Scientist: The binder covers a helical stretch near the start of a Pseudomonas type III secretion protein, along with neighbouring loops.

The target is: MSEHLGWAQWWARPWRSAHDDWRTLGDPVINALCLIDAPVNCTVEGITPGLPPAPHPTLLKLALASASELDFVLDLLDSICRPQTTTALQEDHYLWCKRIAKALPPQTLLPADDPLQLLRAWVEPPVWQRLRLRFCFARVLELERSHRPYAGDASRLDTLWQAVVWRMTTRASTRLVPAPHAMDN

The starting minibinder is: GKKKKRSKKKFLEKIFDVFFIRYEFFKERVESSEKSSGASSEEKKAIKKIFSKFEKKFIKFLKFAFKLRSA

The predicted pose of the binder on its target:
Amino acid sequence: MSEHLGWAQWWARPWRSAHDDWRTLGDPVINALCLIDAPVNCTVEGITPGLPPAPHPTLLKLALASASELDFVLDLLDSICRPQTTTALQEDHYLWCKRIAKALPPQTLLPADDPLQLLRAWVEPPVWQRLRLRFCFARVLELERSHRPYAGDASRLDTLWQAVVWRMTTRASTRLVPAPHAMDN
Amino acid sequence: GKKKKRSKKKFLEKIFDVFFIRYEFFKERVESSEKSSGASSEEKKAIKKIFSKFEKKFIKFLKFAFKLRSA
Repeated sequence: MSEHLGWAQWWARPWRSAHDDWRTLGDPVINALCLIDAPVNCTVEGITPGLPPAPHPTLLKLALASASELDFVLDLLDSICRPQTTTALQEDHYLWCKRIAKALPPQTLLPADDPLQLLRAWVEPPVWQRLRLRFCFARVLELERSHRPYAGDASRLDTLWQAVVWRMTTRASTRLVPAPHAMDN
Repeated sequence: GKKKKRSKKKFLEKIFDVFFIRYEFFKERVESSEKSSGASSEEKKAIKKIFSKFEKKFIKFLKFAFKLRSA
């Protein structure tokens, strides 16, 4: 399937890939949309209708990423923002995250806040309205109650996301199956 | 001016909506024909051919629309 078509399908019906707890705990409108597979052009409160924007190449990969790839991205972001915290990441990923954290200005990172705020700060509101559905409802709800503007540099934030998504696409699993040749030290 | 730019954006949005509605309609017809015991092999092939032609047109429109917004 063309990436452009996948982007358009995701943009038009983002609830199709919603995290499971949006159906049980989330916004009743989103739950209803998931249940009836709502038709195109349905005006949904909280989702701004309109033409999909031209997809940023990095953002396109996130929009079409699997649930496990997004979990890995969140693990990477958490490790980058809090390098002293215990992590489930393999050592090579952990060390990579430390290098990324050292390479970025401190105001780019959010050590005291949910690192998912880095995604919210990076994308435009209509994109966030659709991407947030990929994450746990309670986590998104708590994040959205905090209205702190992002104080970091937008170009540095773009650099962070390019690096994290590159790592996601080149190394998708954090702990399920190590590469067979990883033991050939 | 600005009014012409907003009119072109609204026009492209309407075209996108029409393309997407038709794409989803044809996709559902393909899926329906594959489940139907009454549809002949020739009918299933014809429906898939229509869908494939439309899918190509939609992709072409998306590429055009994205280039206009990226300029």

Colleague: Every structure and effect here comes from comparing computed models, with nothing measured. Each variant alters the parent sequence, meaning the best binder so far.

Scientist: Binder Tyr23, in helix 1, rests against target Leu5 and Gln9. Is Tyr23Ala binding stronger or weaker?

Colleague: Far weaker, as predicted, with no reliable placement. Alanine probably leaves the ring's space unfilled.

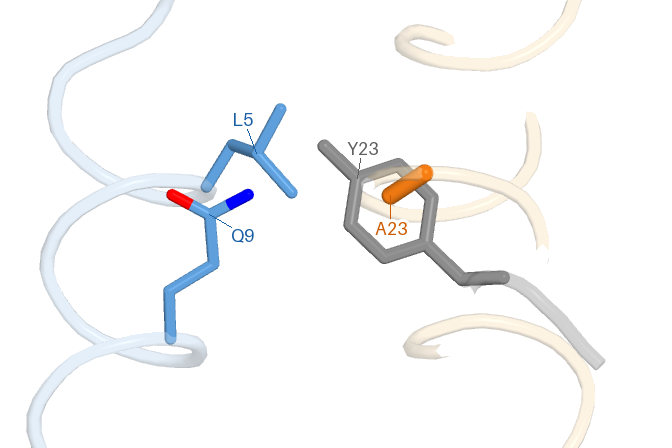
Tyr23Ala beside target Leu5 and Gln9, with the old side chain gray, the new orange and target residues blue. Here and below, any dashes link polar atoms that lie close in one sampled model; a bond that most other predictions lack is treated as absent in the text.

Scientist: Binder Phe16 touches target Ala8, Leu51 and Pro52; Arg69, in helix 2, touches target Pro53. What is expected of Phe16Met with Arg69Tyr?

Colleague: Likely much impaired binding, and the pose is uncertain. Losing aromatic packing at 16 may matter, but neither substitution is isolated.

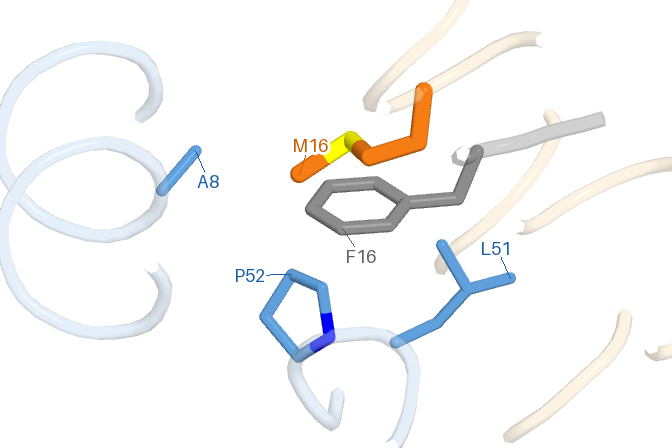
Phe16Met beside target Ala8, Leu51 and Pro52.

Scientist: Binder Glu24 forms salt bridges with target Arg13 and Arg16. Glu24Pro with Arg69Met: keep, cut or indifferent?

Colleague: Cut; predicted binding worsens greatly, without a dependable pose. Proline removes the charge and may distort helix 1, though Met69 could contribute.

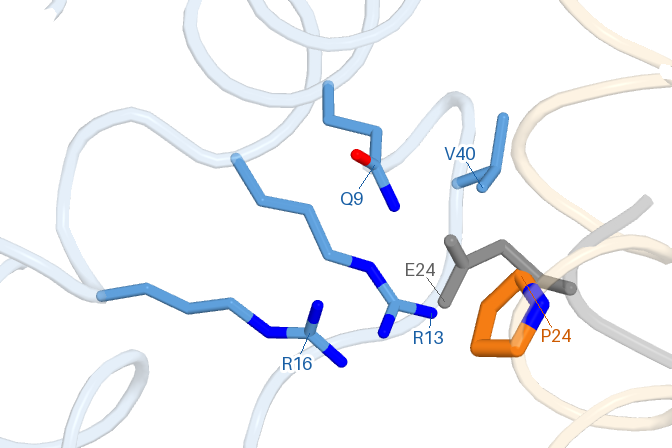
Glu24Pro overlaid on the parent pose, near target Arg13 and Arg16.

Scientist: Binder Phe58, in helix 2, shares target Leu5 with binder Tyr23. Would Tyr23Trp with Phe58His hurt the grip?

Colleague: Yes, severely, in the prediction, and no clear docking emerges. A bulkier ring and a more polar one could each upset packing around that leucine.

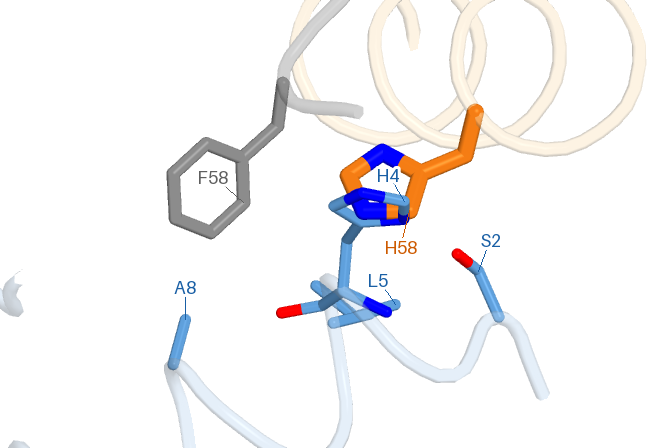
Phe58His overlaid on the parent pose, near target His4, Leu5 and Ala8.

Scientist: Binder Lys27 only grazes target Gln9. Does Lys27Tyr push affinity up or down?

Colleague: Down, by the prediction, with placement unresolved. So faint a contact does not explain the loss.

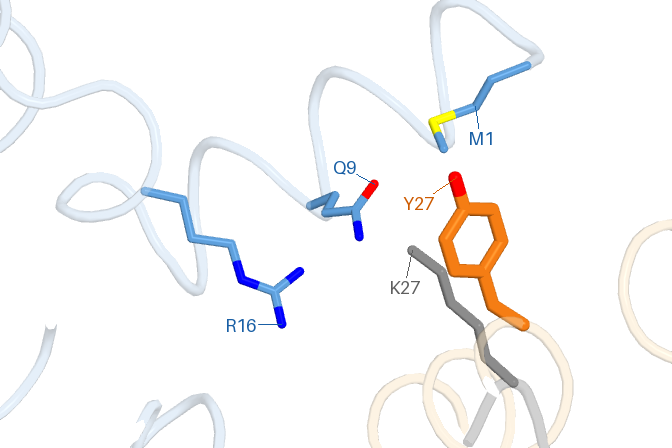
Lys27Tyr beside target Met1, Gln9 and Arg16.

Scientist: Binder Ile21 just brushes target Asn41. Pair Ile21Lys with Phe16His: stronger or weaker?

Colleague: Predicted binding is far weaker, with no trustworthy pose. Histidine may suit the greasy patch under position 16 poorly, though the lysine could share responsibility.

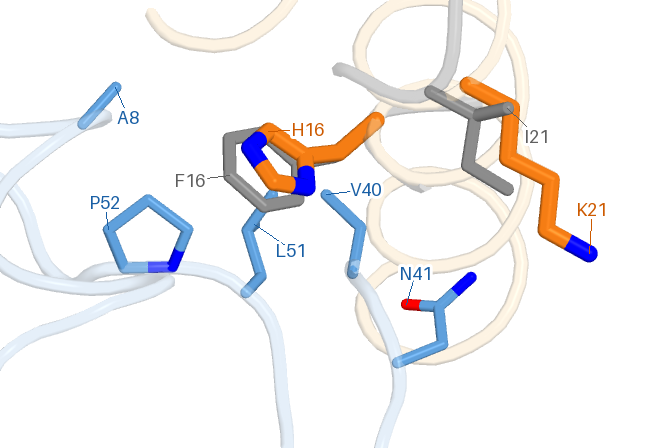
Phe16His and Ile21Lys overlaid on the parent pose, near target Ala8, Asn41 and Leu51.

Scientist: Binder Leu62 lies against target His4, Leu5 and Ala8. What is expected of Leu62Asn with Glu24Phe?

Colleague: Likely greatly impaired binding, and no settled arrangement. The pair removes both an acid facing arginines and a hydrophobic contact; either might account for it.

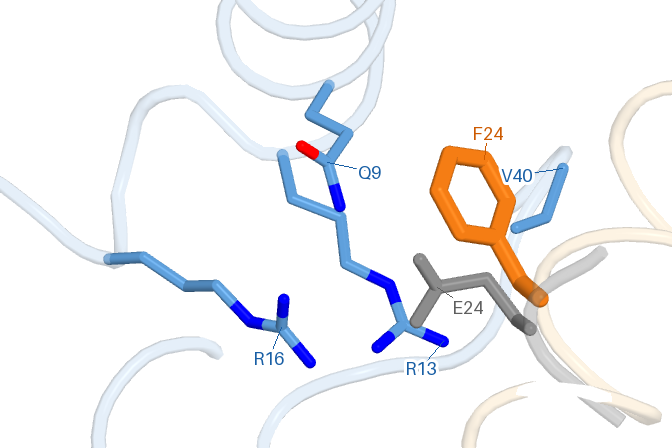
Glu24Phe overlaid on the parent pose, near target Arg13 and Arg16.

Scientist: Binder Phe20, in helix 1, contacts target Gln9 and Ala12. Your call on Phe20Leu?

Colleague: Keep; predicted binding improves, making this the parent sequence. Leu20 meets target Gln9 and Val40. Binder Arg69 gains a hydrogen bond to the target's Leu51 backbone, while binder Lys63 leaves target His4. The smaller side chain perhaps lets the binder settle differently.

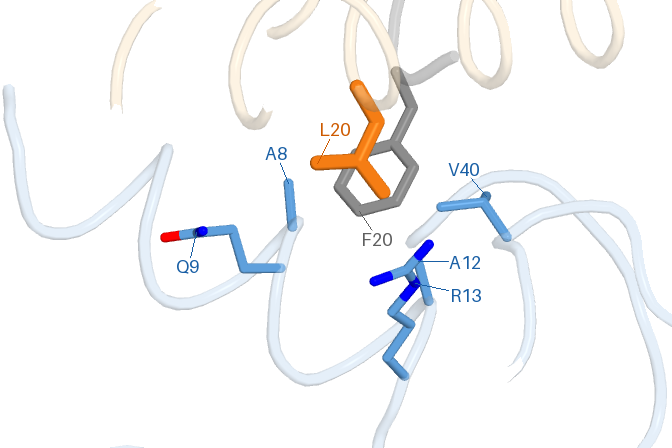
Phe20Leu beside target Gln9, Ala12 and Val40.

Scientist: In binder helix 2, Glu55 touches target Leu5, and Phe66 nestles among target His4, Trp7 and Pro52 through Pro55. Would Glu55Lys with Phe66Leu hurt the grip?

Colleague: Yes, modelled binding weakens. Lys55 still reaches target Leu5, but Leu66 retains only target Pro52, and binder Arg69 loses its backbone bond and its contact with target Pro53. Leucine seems too small there, although the charge reversal may also count.

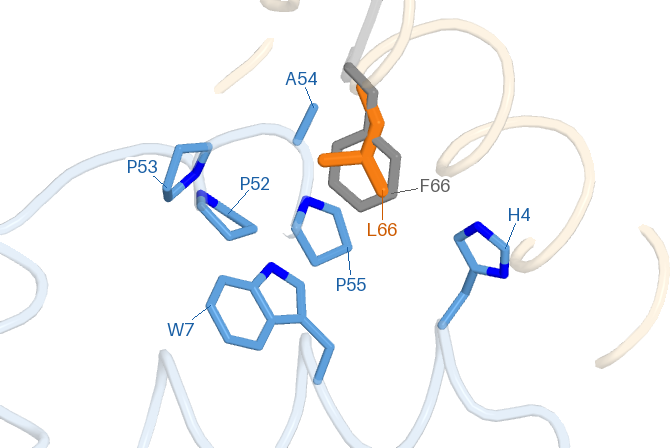
Phe66Leu beside target His4, Trp7 and Pro52 through Pro55.

Scientist: Binder Glu13 sits on target Gly50 and Leu51; binder Arg69 now engages target Leu51 and Pro53. Does Glu13Leu with Arg69Gln move affinity up or down?

Colleague: Up, as computed, and both enter the parent sequence. Leu13 keeps the same partners, while Gln69 touches target Leu51 and hydrogen-bonds to the target's Pro52 backbone. Leucine plausibly suits this nonpolar loop better than an acid does, but the credit cannot be divided.

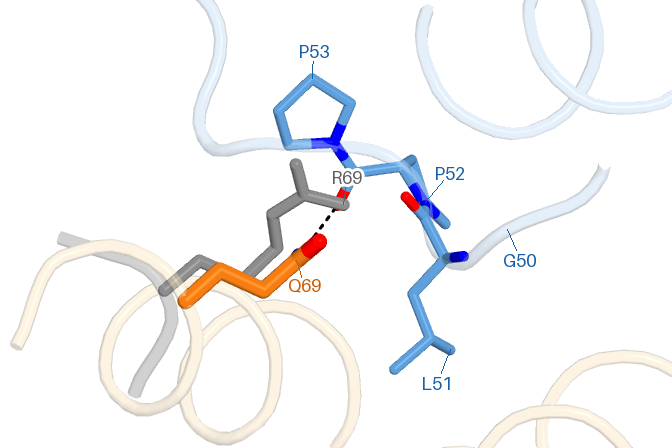
Arg69Gln beside target Gly50 through Pro53.

Scientist: Binder Phe16 now spans target Ala8, Ala12, Val40, Leu51 and Pro52, with binder Phe58 still on target Leu5. Phe16Leu with Phe58Met: stronger or weaker?

Colleague: Weaker, the prediction says. Leu16 holds only target Leu51 and Pro52, while Met58 stays on target Leu5. Removing both rings may thin the packing too much.

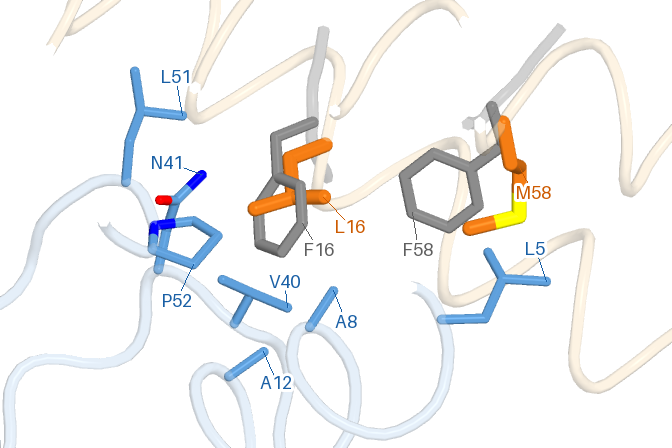
Phe16Leu and Phe58Met beside target Leu5, Ala8, Leu51 and Pro52.

Scientist: What is expected of Phe16Leu alone?

Colleague: Likely comparable binding, so the parent sequence stands. Leu16 touches only target Pro52, but new polar contacts may compensate: binder Asp17 bonds with target Arg13 and the Val40 backbone, and binder Gln69 with the target's Leu51 backbone. The previous loss therefore seems to involve Phe58Met, alone or in combination.

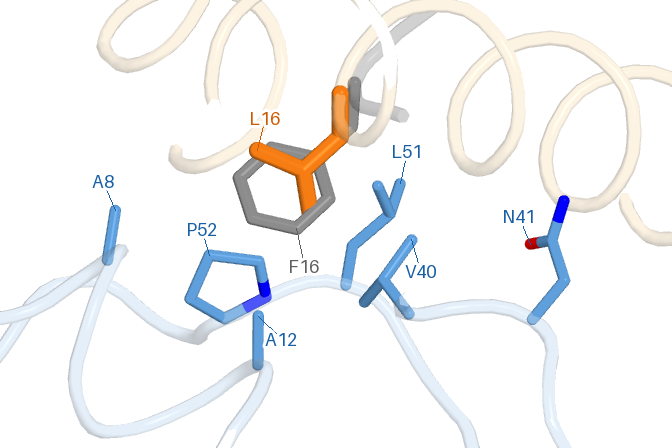
Phe16Leu beside target Ala8, Val40, Leu51 and Pro52.

Scientist: In the parent sequence, Asp17 leans on target Val40 and Asn41. Asp17Thr: keep, cut or indifferent?

Colleague: Indifferent; predicted binding is flat, and Asp17 stays. Thr17 meets target Pro39 and Asn41. Binder Leu20 and Ile21 also reach that proline, but binder Leu13 and Leu20 lose target Leu51 and Val40, respectively. It looks like an even trade.

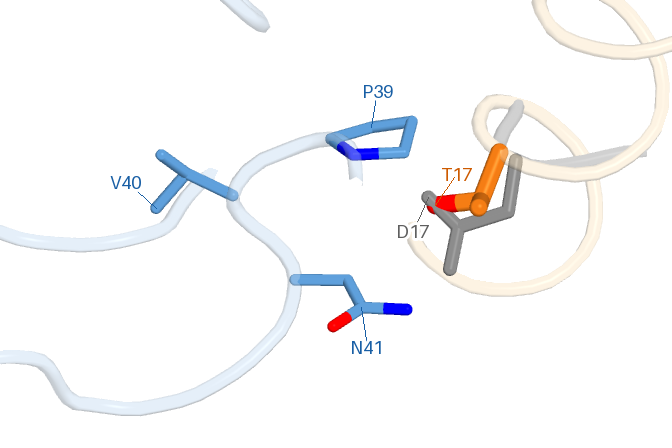
Asp17Thr beside target Pro39, Val40 and Asn41.

Scientist: Binder Leu12 touches target Leu51, while the binder's own Phe51 has no lasting target contact. Would Leu12Met with Phe51Leu hurt the grip?

Colleague: No, it is predicted to improve, and both join the parent sequence. Met12 stays on target Leu51, binder Leu51 makes no consistent contact, and binder Asp17 loses target Asn41. These contacts do not explain the gain.

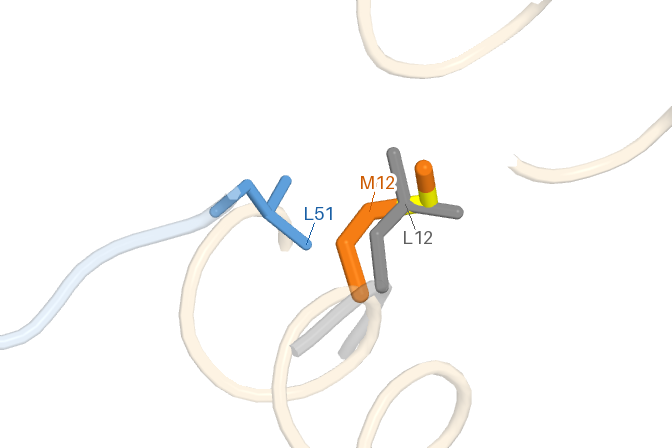
Leu12Met beside target Leu51.

Scientist: Binder Ile21 now lacks a regular target partner, and binder Glu55 still meets target Leu5. Does Ile21Asp with Glu55Asp send affinity up or down?

Colleague: Down, in the models. Asp21 finds no steady partner and Asp55 keeps target Leu5. However, binder Leu62 loses that leucine, and binder Lys27 loses a hydrogen bond it has been making to target Gln9. Aspartate is a poor helix former, so either substitution might unsettle the scaffold.

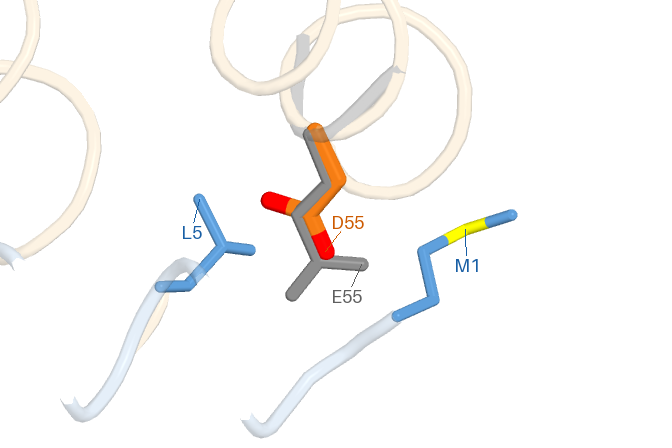
Glu55Asp beside target Met1 and Leu5.

Scientist: Binder Ile59, in helix 2, covers target Ser2 and Leu5. Ile59Glu: stronger or weaker?

Colleague: Neither; predicted binding is about equal, so Ile59 remains. Glu59 hydrogen-bonds to target Ser2 and His4, perhaps offsetting the lost hydrophobic packing.

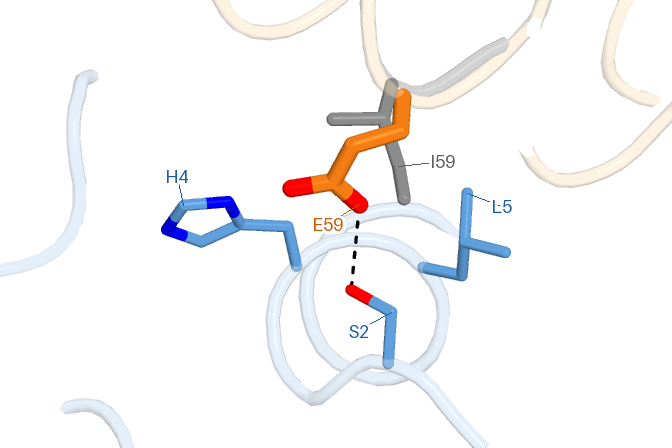
Ile59Glu beside target Ser2, His4 and Leu5.

Scientist: Binder Leu13 rests on target Gly50 and Leu51, and binder Asp17 on target Val40. What is expected of Leu13Trp with Asp17Ser?

Colleague: Likely impaired binding. Both new residues merely skim those partners, and binder Phe16, Lys27 and Phe66 lose target Val40, Gln9 and Trp7, respectively. Tryptophan's bulk may shift the binder, though serine's part cannot be separated.

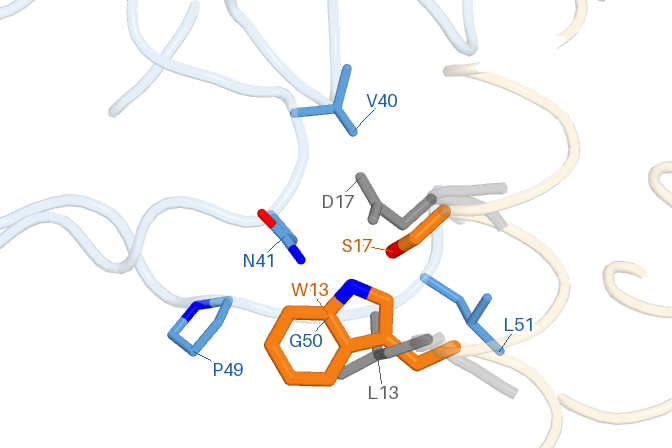
Leu13Trp and Asp17Ser beside target Val40, Gly50 and Leu51.

Scientist: Which design comes out best overall?

Colleague: The one carrying Leu12Met, Glu13Leu, Phe20Leu, Phe51Leu and Arg69Gln. Its predicted binding is far better than the starting design's, and its interface is modelled with confidence.

Its sequence is: GKKKKRSKKKFMLKIFDVFLIRYEFFKERVESSEKSSGASSEEKKAIKKILSKFEKKFIKFLKFAFKLQSA

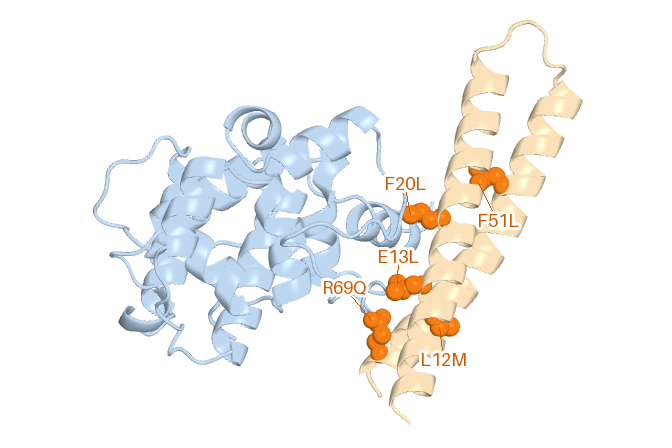
The final complex, with the target pale blue, the binder pale orange and side chains that differ from the start as orange spheres.

Scientist: So what does this target want from a binder?

Colleague: The predictions favor a hydrophobic face with polar partners around it. Binder Tyr23, Phe58 and Leu62 gather around target Leu5, and an aromatic ring at binder 66 spans target His4, Trp7 and the proline-rich loop. Nonpolar side chains at binder 12, 13 and 16 cover target Leu51, and leucine is preferred to phenylalanine at 20. An acid at binder 24 pairs with target Arg13 and Arg16, while binder Lys27 and Gln69 hydrogen-bond to target Gln9 and the Pro52 backbone.

The binder tolerates leucine at 16, threonine at 17 or glutamate at 59. The predictions argue against alanine at 23 and tyrosine at 27. Less certainly, since the evidence comes from paired substitutions, they discourage polar residues at 16 or 62, losing the acid at 24, replacing phenylalanine at 58 or 66, tryptophan at 13, and adding proline or aspartate within the helices.